Nanobody variants against a GNAT family acetyltransferase

The target was a GNAT family acetyltransferase from Bacillota.

Target sequence: MTERIIDEELKLIPYYRNDEASLPWYQDLDVCKQVDNRDEPYDLDLLHAMYDYLSSHGDCYYIEYKGTLVGDVSLRDNAEVAIVVCKEYQNQHIGRRCVEDMLKLAKEKGMDTVKANIYSFNGQSRRMFEAVGFKKIDEEWYEYQSR

Starting nanobody (both chains numbered sequentially): QVQLVETGGGLVQPGGSLRLSCTASGFTFSLYAMNWVRQAPGKGLEWLSGIEWGGGETYYADSVKGRFTISRDNAKNTLYLQMNSLQPDDTAVYFCAKQRPSKPFQFGSLSALDYWGQGTQVTVSS

Co-folded model of the target and the binder:
Amino acid sequence: MTERIIDEELKLIPYYRNDEASLPWYQDLDVCKQVDNRDEPYDLDLLHAMYDYLSSHGDCYYIEYKGTLVGDVSLRDNAEVAIVVCKEYQNQHIGRRCVEDMLKLAKEKGMDTVKANIYSFNGQSRRMFEAVGFKKIDEEWYEYQSR
Amino acid sequence: QVQLVETGGGLVQPGGSLRLSCTASGFTFSLYAMNWVRQAPGKGLEWLSGIEWGGGETYYADSVKGRFTISRDNAKNTLYLQMNSLQPDDTAVYFCAKQRPSKPFQFGSLSALDYWGQGTQVTVSS
């Protein structure tokens, strides 16, 4: 698995163990609520279990924006996409650009559709995925169809 | 109006077998991981097994590994549990449960189960 260059500012770096960069993202309770409706921060065991699953059942990347790791994005073998951008770097279209690149990866893998699970209270993610072109197909599921 | 309905429970002799079924409605079954959980008389809930939505990947608690087999038929919206080599300690109410999607996709967490069936009684006795 090799890095992906999205543009001059933004790269996707294949997952490697970097707890110092990544654990703080999952210490933010808003992130934990958005990701899995969780009211407690992740500990290292949960963080490692998450990344081990995502990297063994698909493609998992850190998001590097202007040289700084700011989140992660993954595309599972079942065509589910998920993304976290840390709070400081939200609202700069980083999420949208990363999800668009995952759609390119999905096409390279021959996936006709891509899905995202977005909790009903997560309006920020909903708006971003809708802007990319995802459409709601179930209470908390969104889908992008390749044309 | 998520509904999960378990069937196939009953009385069986030690060493016997049963197959439980769980019919799902009110949600898109093929998008969700599914689980079996049991509650023995006077005891707490015990997670037994889980199965991923589209794959053949299955997970088991140590107490049932090798004896129980979880499976699903997405075309019939049905989850199954094949239980072999049953013993009196397996006497319990068995529940089918829908897993809420989350990024740390791990089985074994009861708090991740958002909808449950009413359960079906399994009694293992001579």

All structures, and every judgment of whether a mutation raised, lowered or preserved binding, were computed rather than measured.

Round 1. Introduced into the binder, Trp53Asn + Phe105Val improved predicted affinity. In CDR2, Trp53 had rested against the target's Asn78, whereas Asn53 hydrogen-bonded to it, a sensible match for a polar loop residue. In CDR3, valine kept phenylalanine's contact with target Tyr53. Binder Ser102 lost its backbone hydrogen bond to target Arg76. Neither mutation could be credited alone, and both entered the baseline, the design used for subsequent comparison.

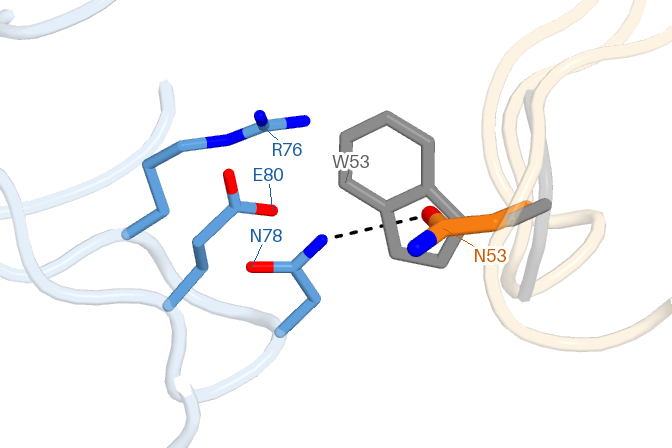
Trp53Asn near target Arg76, Asn78 and Glu80, with the old side chain gray, the new one orange and target residues blue. Throughout, dashed lines are the polar contacts of just the one model drawn; some don't hold up in repeat predictions, and the text doesn't count them.

Round 2. For Leu31Met + Tyr32Arg, the computed verdict was a severely impaired binder. In CDR1, Leu31 had nestled against target Lys115, Asp138 and Trp141, while Tyr32 hydrogen-bonded to that tryptophan. The variant could not be placed reliably on the target, so its contacts were unknown, and the pair was dropped.

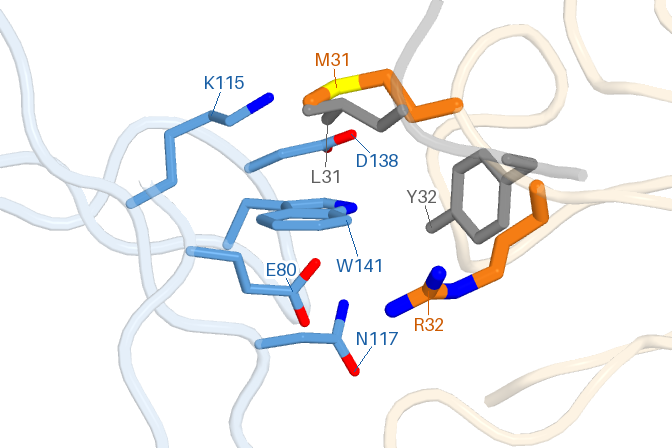
Leu31Met + Tyr32Arg beside target Lys115, Asp138 and Trp141.

Round 3. With Leu31Val, modelled affinity fell far below the baseline. Again, no trustworthy pose emerged. Valine is hydrophobic but shorter, and perhaps could not reach across the strand surface formed by target Lys115, Asp138 and Trp141. Leucine stayed.

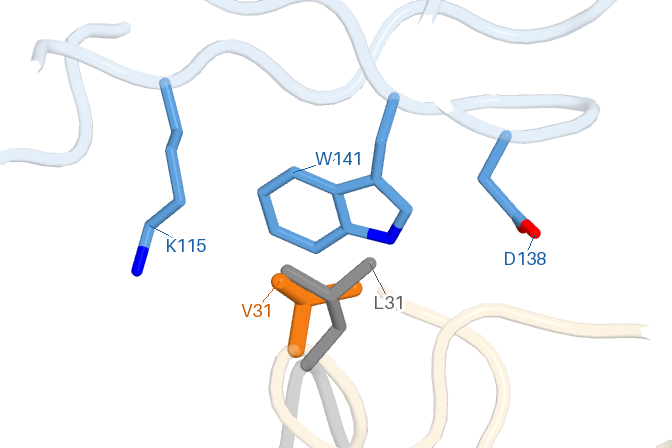
Leu31Val with target Lys115, Asp138 and Trp141.

Round 4. There was reason to expect that Pro104Gly made binding stronger. This CDR3 proline had sat against target Asp36, Tyr42, Leu46 and Met50, while glycine only grazed Met50, Tyr53 and Leu54. Reduced contact did not explain the gain, though less crowding or a freer backbone may have helped the loop settle. Gly104 joined the baseline.

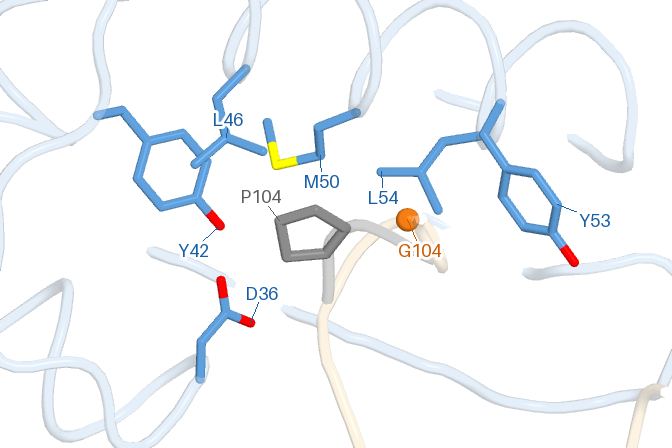
Pro104Gly among target Asp36, Tyr42, Leu46, Met50, Tyr53 and Leu54.

Round 5. Once Glu57Leu + Pro101Lys was introduced, binding was expected to decrease. In CDR2, Leu57 still touched target His57 but lacked glutamate's hydrogen bond to it. In CDR3, Lys101 gained a salt bridge to target Glu80 and contact with Trp141, yet brought positive charge close to Arg76. Binder Leu31 also lost contact with target Asp138. Either mutation could have been responsible, and neither was kept.

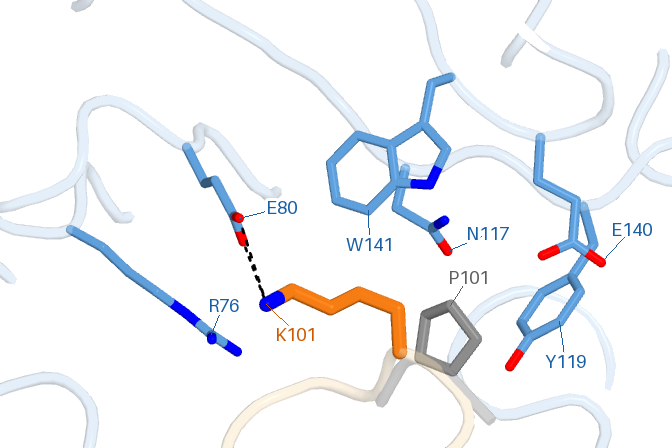
Pro101Lys near target Arg76, Glu80, Asn117, Tyr119 and Trp141.

Round 6. The predicted effect of Val105Leu, judged against the baseline, was neutral. Both side chains leaned on the helical target residue Tyr53, suggesting some latitude in hydrophobic size. A new hydrogen bond from binder Tyr59 to target His57 brought no evident benefit, and valine remained.

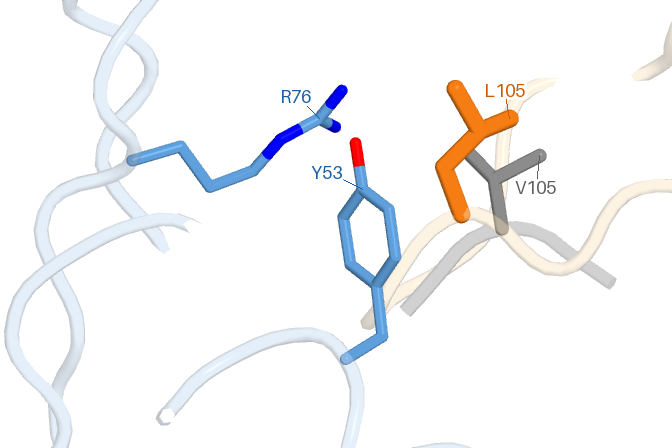
Val105Leu with target Tyr53 and Arg76.

Round 7. Placed in the binder, Lys103Ser gave a badly compromised predicted affinity. The CDR3 lysine had run past target Val35, Met50, Leu54 and Ala82, hydrogen-bonding to Tyr26 and forming a salt bridge with Asp72. Of these partners, serine retained only Ala82, and new loop contacts with target Asp36 and Arg76 did not compensate. The pocket apparently suited a long side chain with a positive tip, and lysine stayed.

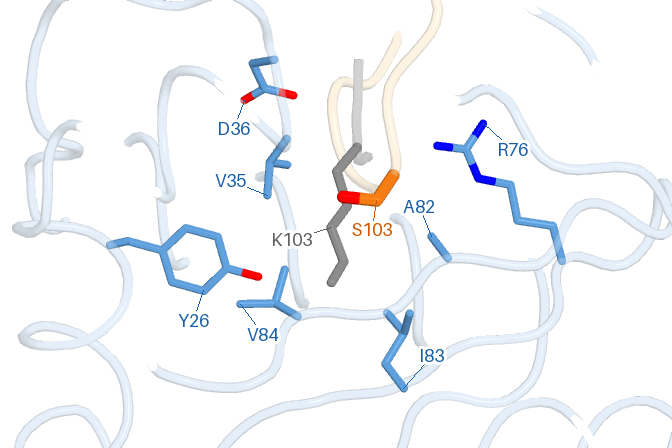
Lys103Ser among target Tyr26, Val35, Asp36, Arg76 and Ala82.

Round 8. For Asn53Asp + Lys103Arg, the computed verdict was an equivalent binder. Arginine reproduced lysine's contacts, consistent with its similar reach and charge. Binder Asn53, by then hydrogen-bonded to target Glu80, gave way to an aspartate that formed salt bridges with target Arg76 and Lys115 and a hydrogen bond to Asn78. However, binder Leu31 lost contact with target Lys115 and Asp138. Gains and losses may have cancelled, and the baseline stood.

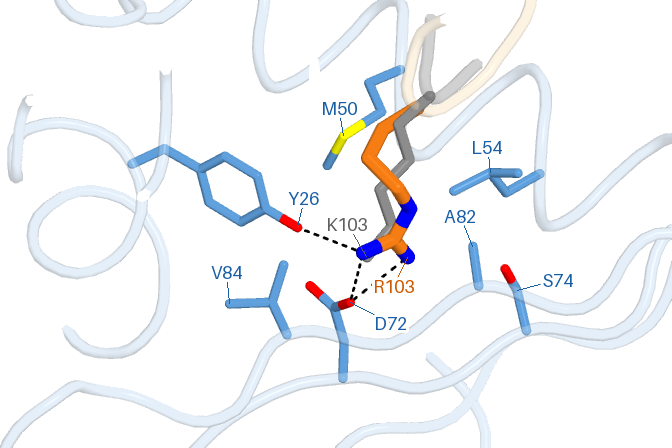
Lys103Arg among target Tyr26, Met50, Leu54, Asp72 and Ala82.

Round 9. With Thr28Ala + Leu31Val, modelled affinity dropped steeply. Alanine removed the CDR1 hydroxyl that had hydrogen-bonded to target Asp138, and the variant's placement was uncertain. Because Leu31Val had already done great damage alone, the importance of Thr28 remained unresolved. Both mutations were discarded.

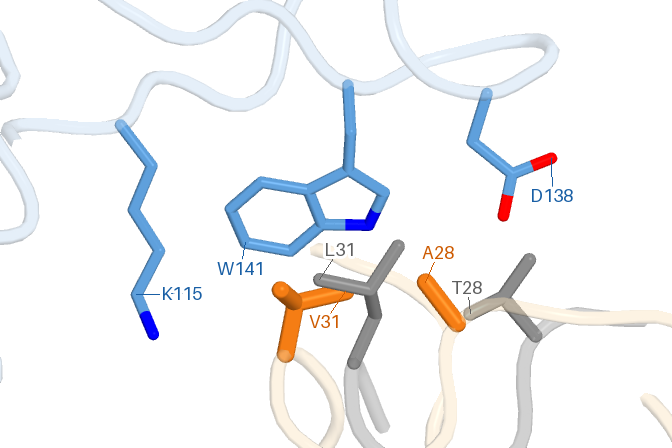
Thr28Ala + Leu31Val beside target Lys115, Asp138 and Trp141.

Round 10. Ser102Arg was expected to make binding weaker. Arginine preserved this CDR3 position's contact with target Asp36 and added a backbone hydrogen bond to Arg76, but it also approached the target's Arg38. Repulsion or added bulk plausibly outweighed the new bond. Serine was retained.

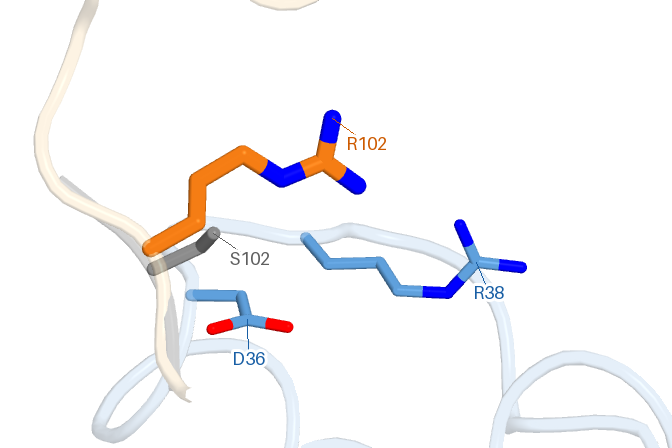
Ser102Arg with target Asp36 and Arg38.

Round 11. Once Leu31Asn was introduced, binding was predicted to decrease sharply, and no dependable complex was obtained. Asparagine is close to leucine in size but polar. Together with the valine result, this suggested that the patch around target Trp141 needed both reach and hydrophobicity. Leu31 stayed.

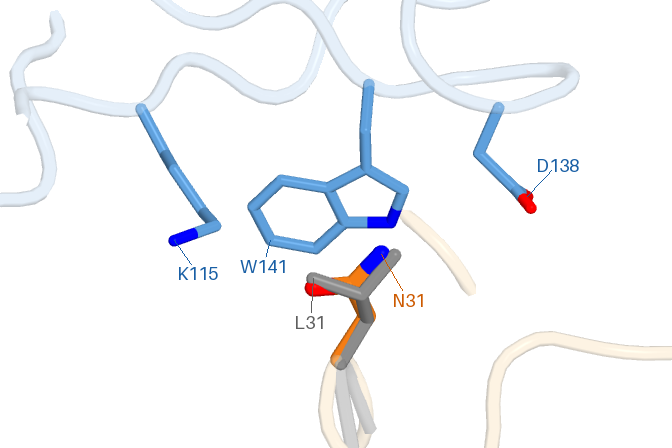
Leu31Asn laid onto the earlier design's pose, beside target Lys115, Asp138 and Trp141.

Round 12. The effect of Tyr32Pro on computed binding was a large reduction. In this baseline, tyrosine hydrogen-bonded to target Glu140 and Trp141 and lay against the tryptophan. Proline made no persistent contact with the target and may also have distorted CDR1. Binder Ser102 regained its backbone hydrogen bond to target Arg76, but the variant was rejected.

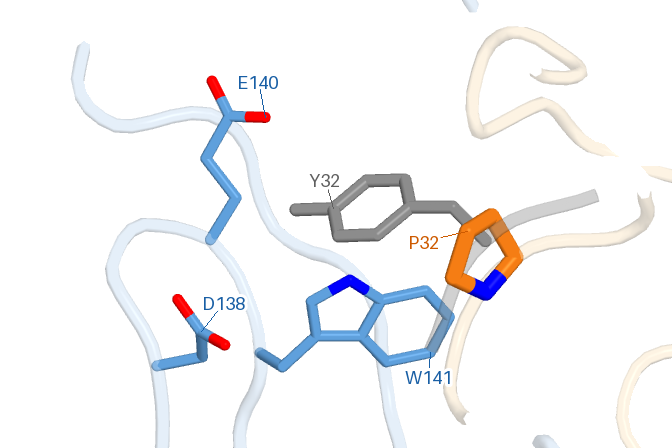
Tyr32Pro near target Asp138, Glu140 and Trp141.

Round 13. Introduced into the binder, Gly104Arg gave a much poorer predicted affinity. Arginine formed a salt bridge with target Asp36 and touched Leu46 and Met50, but came near the like-charged Arg38. The backbone hydrogen bond of binder Lys103 also switched from target Asp36 to Arg76, hinting that the extra bulk displaced the loop. Glycine remained.

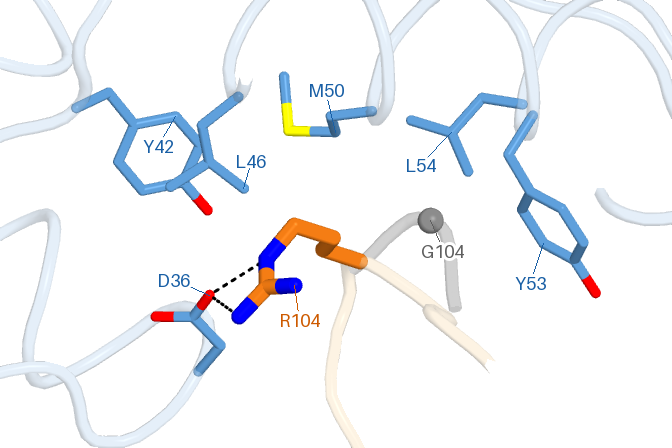
Gly104Arg among target Asp36, Tyr42, Leu46 and Met50.

Round 14. For Gly104Ile, the modelled verdict was an impaired binder. Isoleucine restored proline's former contacts with target Asp36, Tyr42, Leu46 and Met50, while binder Ser102 exchanged packing against Asp36 for a hydrogen bond. Since even a hydrophobic residue fared worse beside this largely hydrophobic surface, small size or flexibility seemed to matter more than filling the space. The baseline was unchanged.

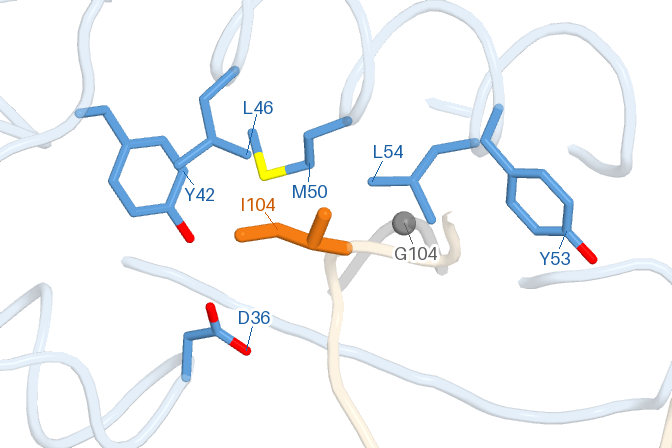
Gly104Ile among target Asp36, Tyr42, Leu46 and Met50.

Round 15. With Gly55Asp, predicted affinity rose far above the baseline. Neither residue at this CDR2 position made lasting contact with the target, but nearby binder Glu52 gained a salt bridge to target Arg76. The benefit was presumably indirect, through loop shape or longer-range electrostatics. Asp55 was carried forward.

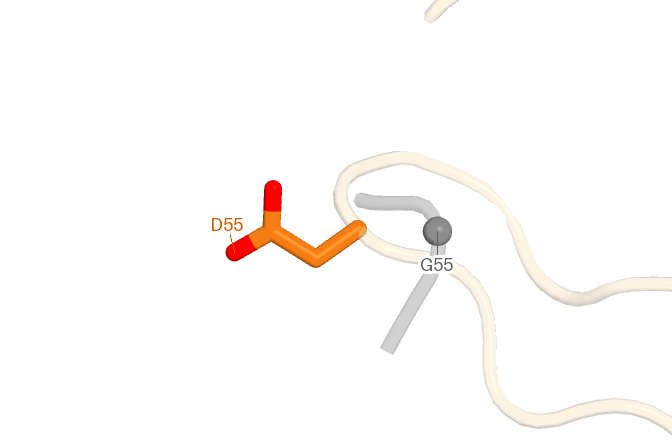
Gly55Asp, with no target residue close enough to be drawn.

Round 16. There was reason to expect that Lys103Arg + Gly104Glu weakened binding. Arg103 kept the bonds to target Tyr26, Asp36 and Asp72 while trading Leu54 for Val84. Glu104 put a charge against the target's hydrophobic Leu46 and Met50, and binder Glu52 lost its salt bridge to target Arg76 and its packing against Tyr53. Earlier rounds made Glu104 the likelier cause, although it was not tested alone. Neither mutation was kept.

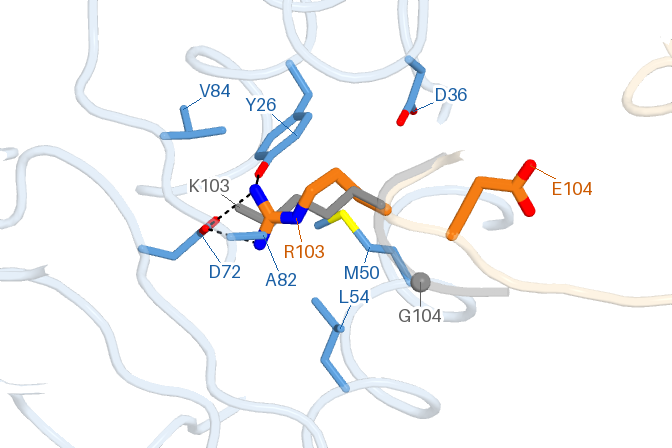
Lys103Arg + Gly104Glu among target Tyr26, Asp36, Met50, Asp72 and Val84.

Round 17. Once Asn53Asp + Ser102Asn was introduced, binding was expected to fall below the baseline. Asp53 again paired with target Arg76 and Lys115 and hydrogen-bonded to Asn78, but sat near the negative Glu80, asparagine's former partner. Binder Leu31 again lost contact with target Lys115 and Asp138, while Asn102 touched target Asp36 as serine had. The cost could not be assigned to either mutation, and both were dropped.

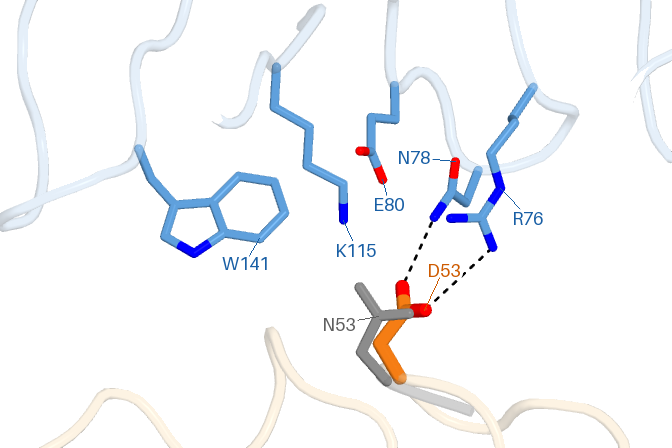
Asn53Asp near target Arg76, Asn78, Glu80 and Lys115.

The best design came from round 15. It carried Trp53Asn + Gly55Asp + Pro104Gly + Phe105Val and was predicted to bind far better than the start, with a confidently modelled interface.

Final sequence: QVQLVETGGGLVQPGGSLRLSCTASGFTFSLYAMNWVRQAPGKGLEWLSGIENGDGETYYADSVKGRFTISRDNAKNTLYLQMNSLQPDDTAVYFCAKQRPSKGVQFGSLSALDYWGQGTQVTVSS

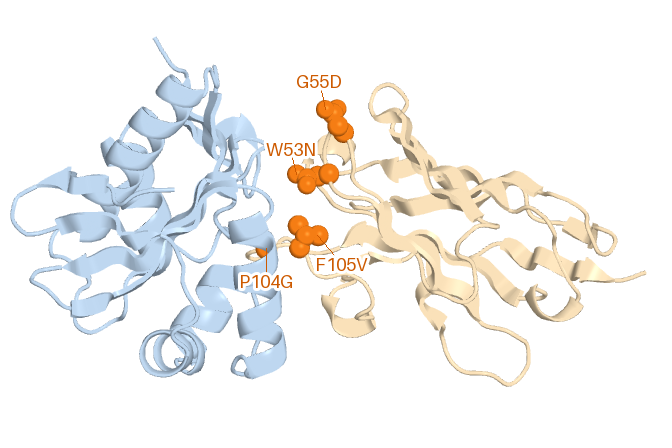
The final complex, with the target pale blue, the binder pale orange and side chains that differ from the start as orange spheres.

Overall, the predictions favored a binder anchored through CDR1 and CDR3. In CDR1, that meant hydrophobic Leu31 and aromatic, hydrogen-bonding Tyr32 around target Trp141. In CDR3, position 103 needed a long, positive side chain reaching target Tyr26 and Asp72. Lysine served, and arginine made similar contacts, though it was only tried alongside other mutations. Glycine was preferred at 104, and either valine or leucine suited 105. In CDR2, the favored arrangement had Asp55, with Glu52 paired to target Arg76, and Asn53 and Glu57 hydrogen-bonded to target Glu80 and His57, respectively.

The predictions argued against shorter or polar replacements for binder Leu31, proline at 32, a short residue at 103, bulk at 104, and new positive charge near target Arg38 or, less certainly, Arg76. Extra contacts alone were a poor guide, since several variants gained salt bridges and still lost predicted affinity.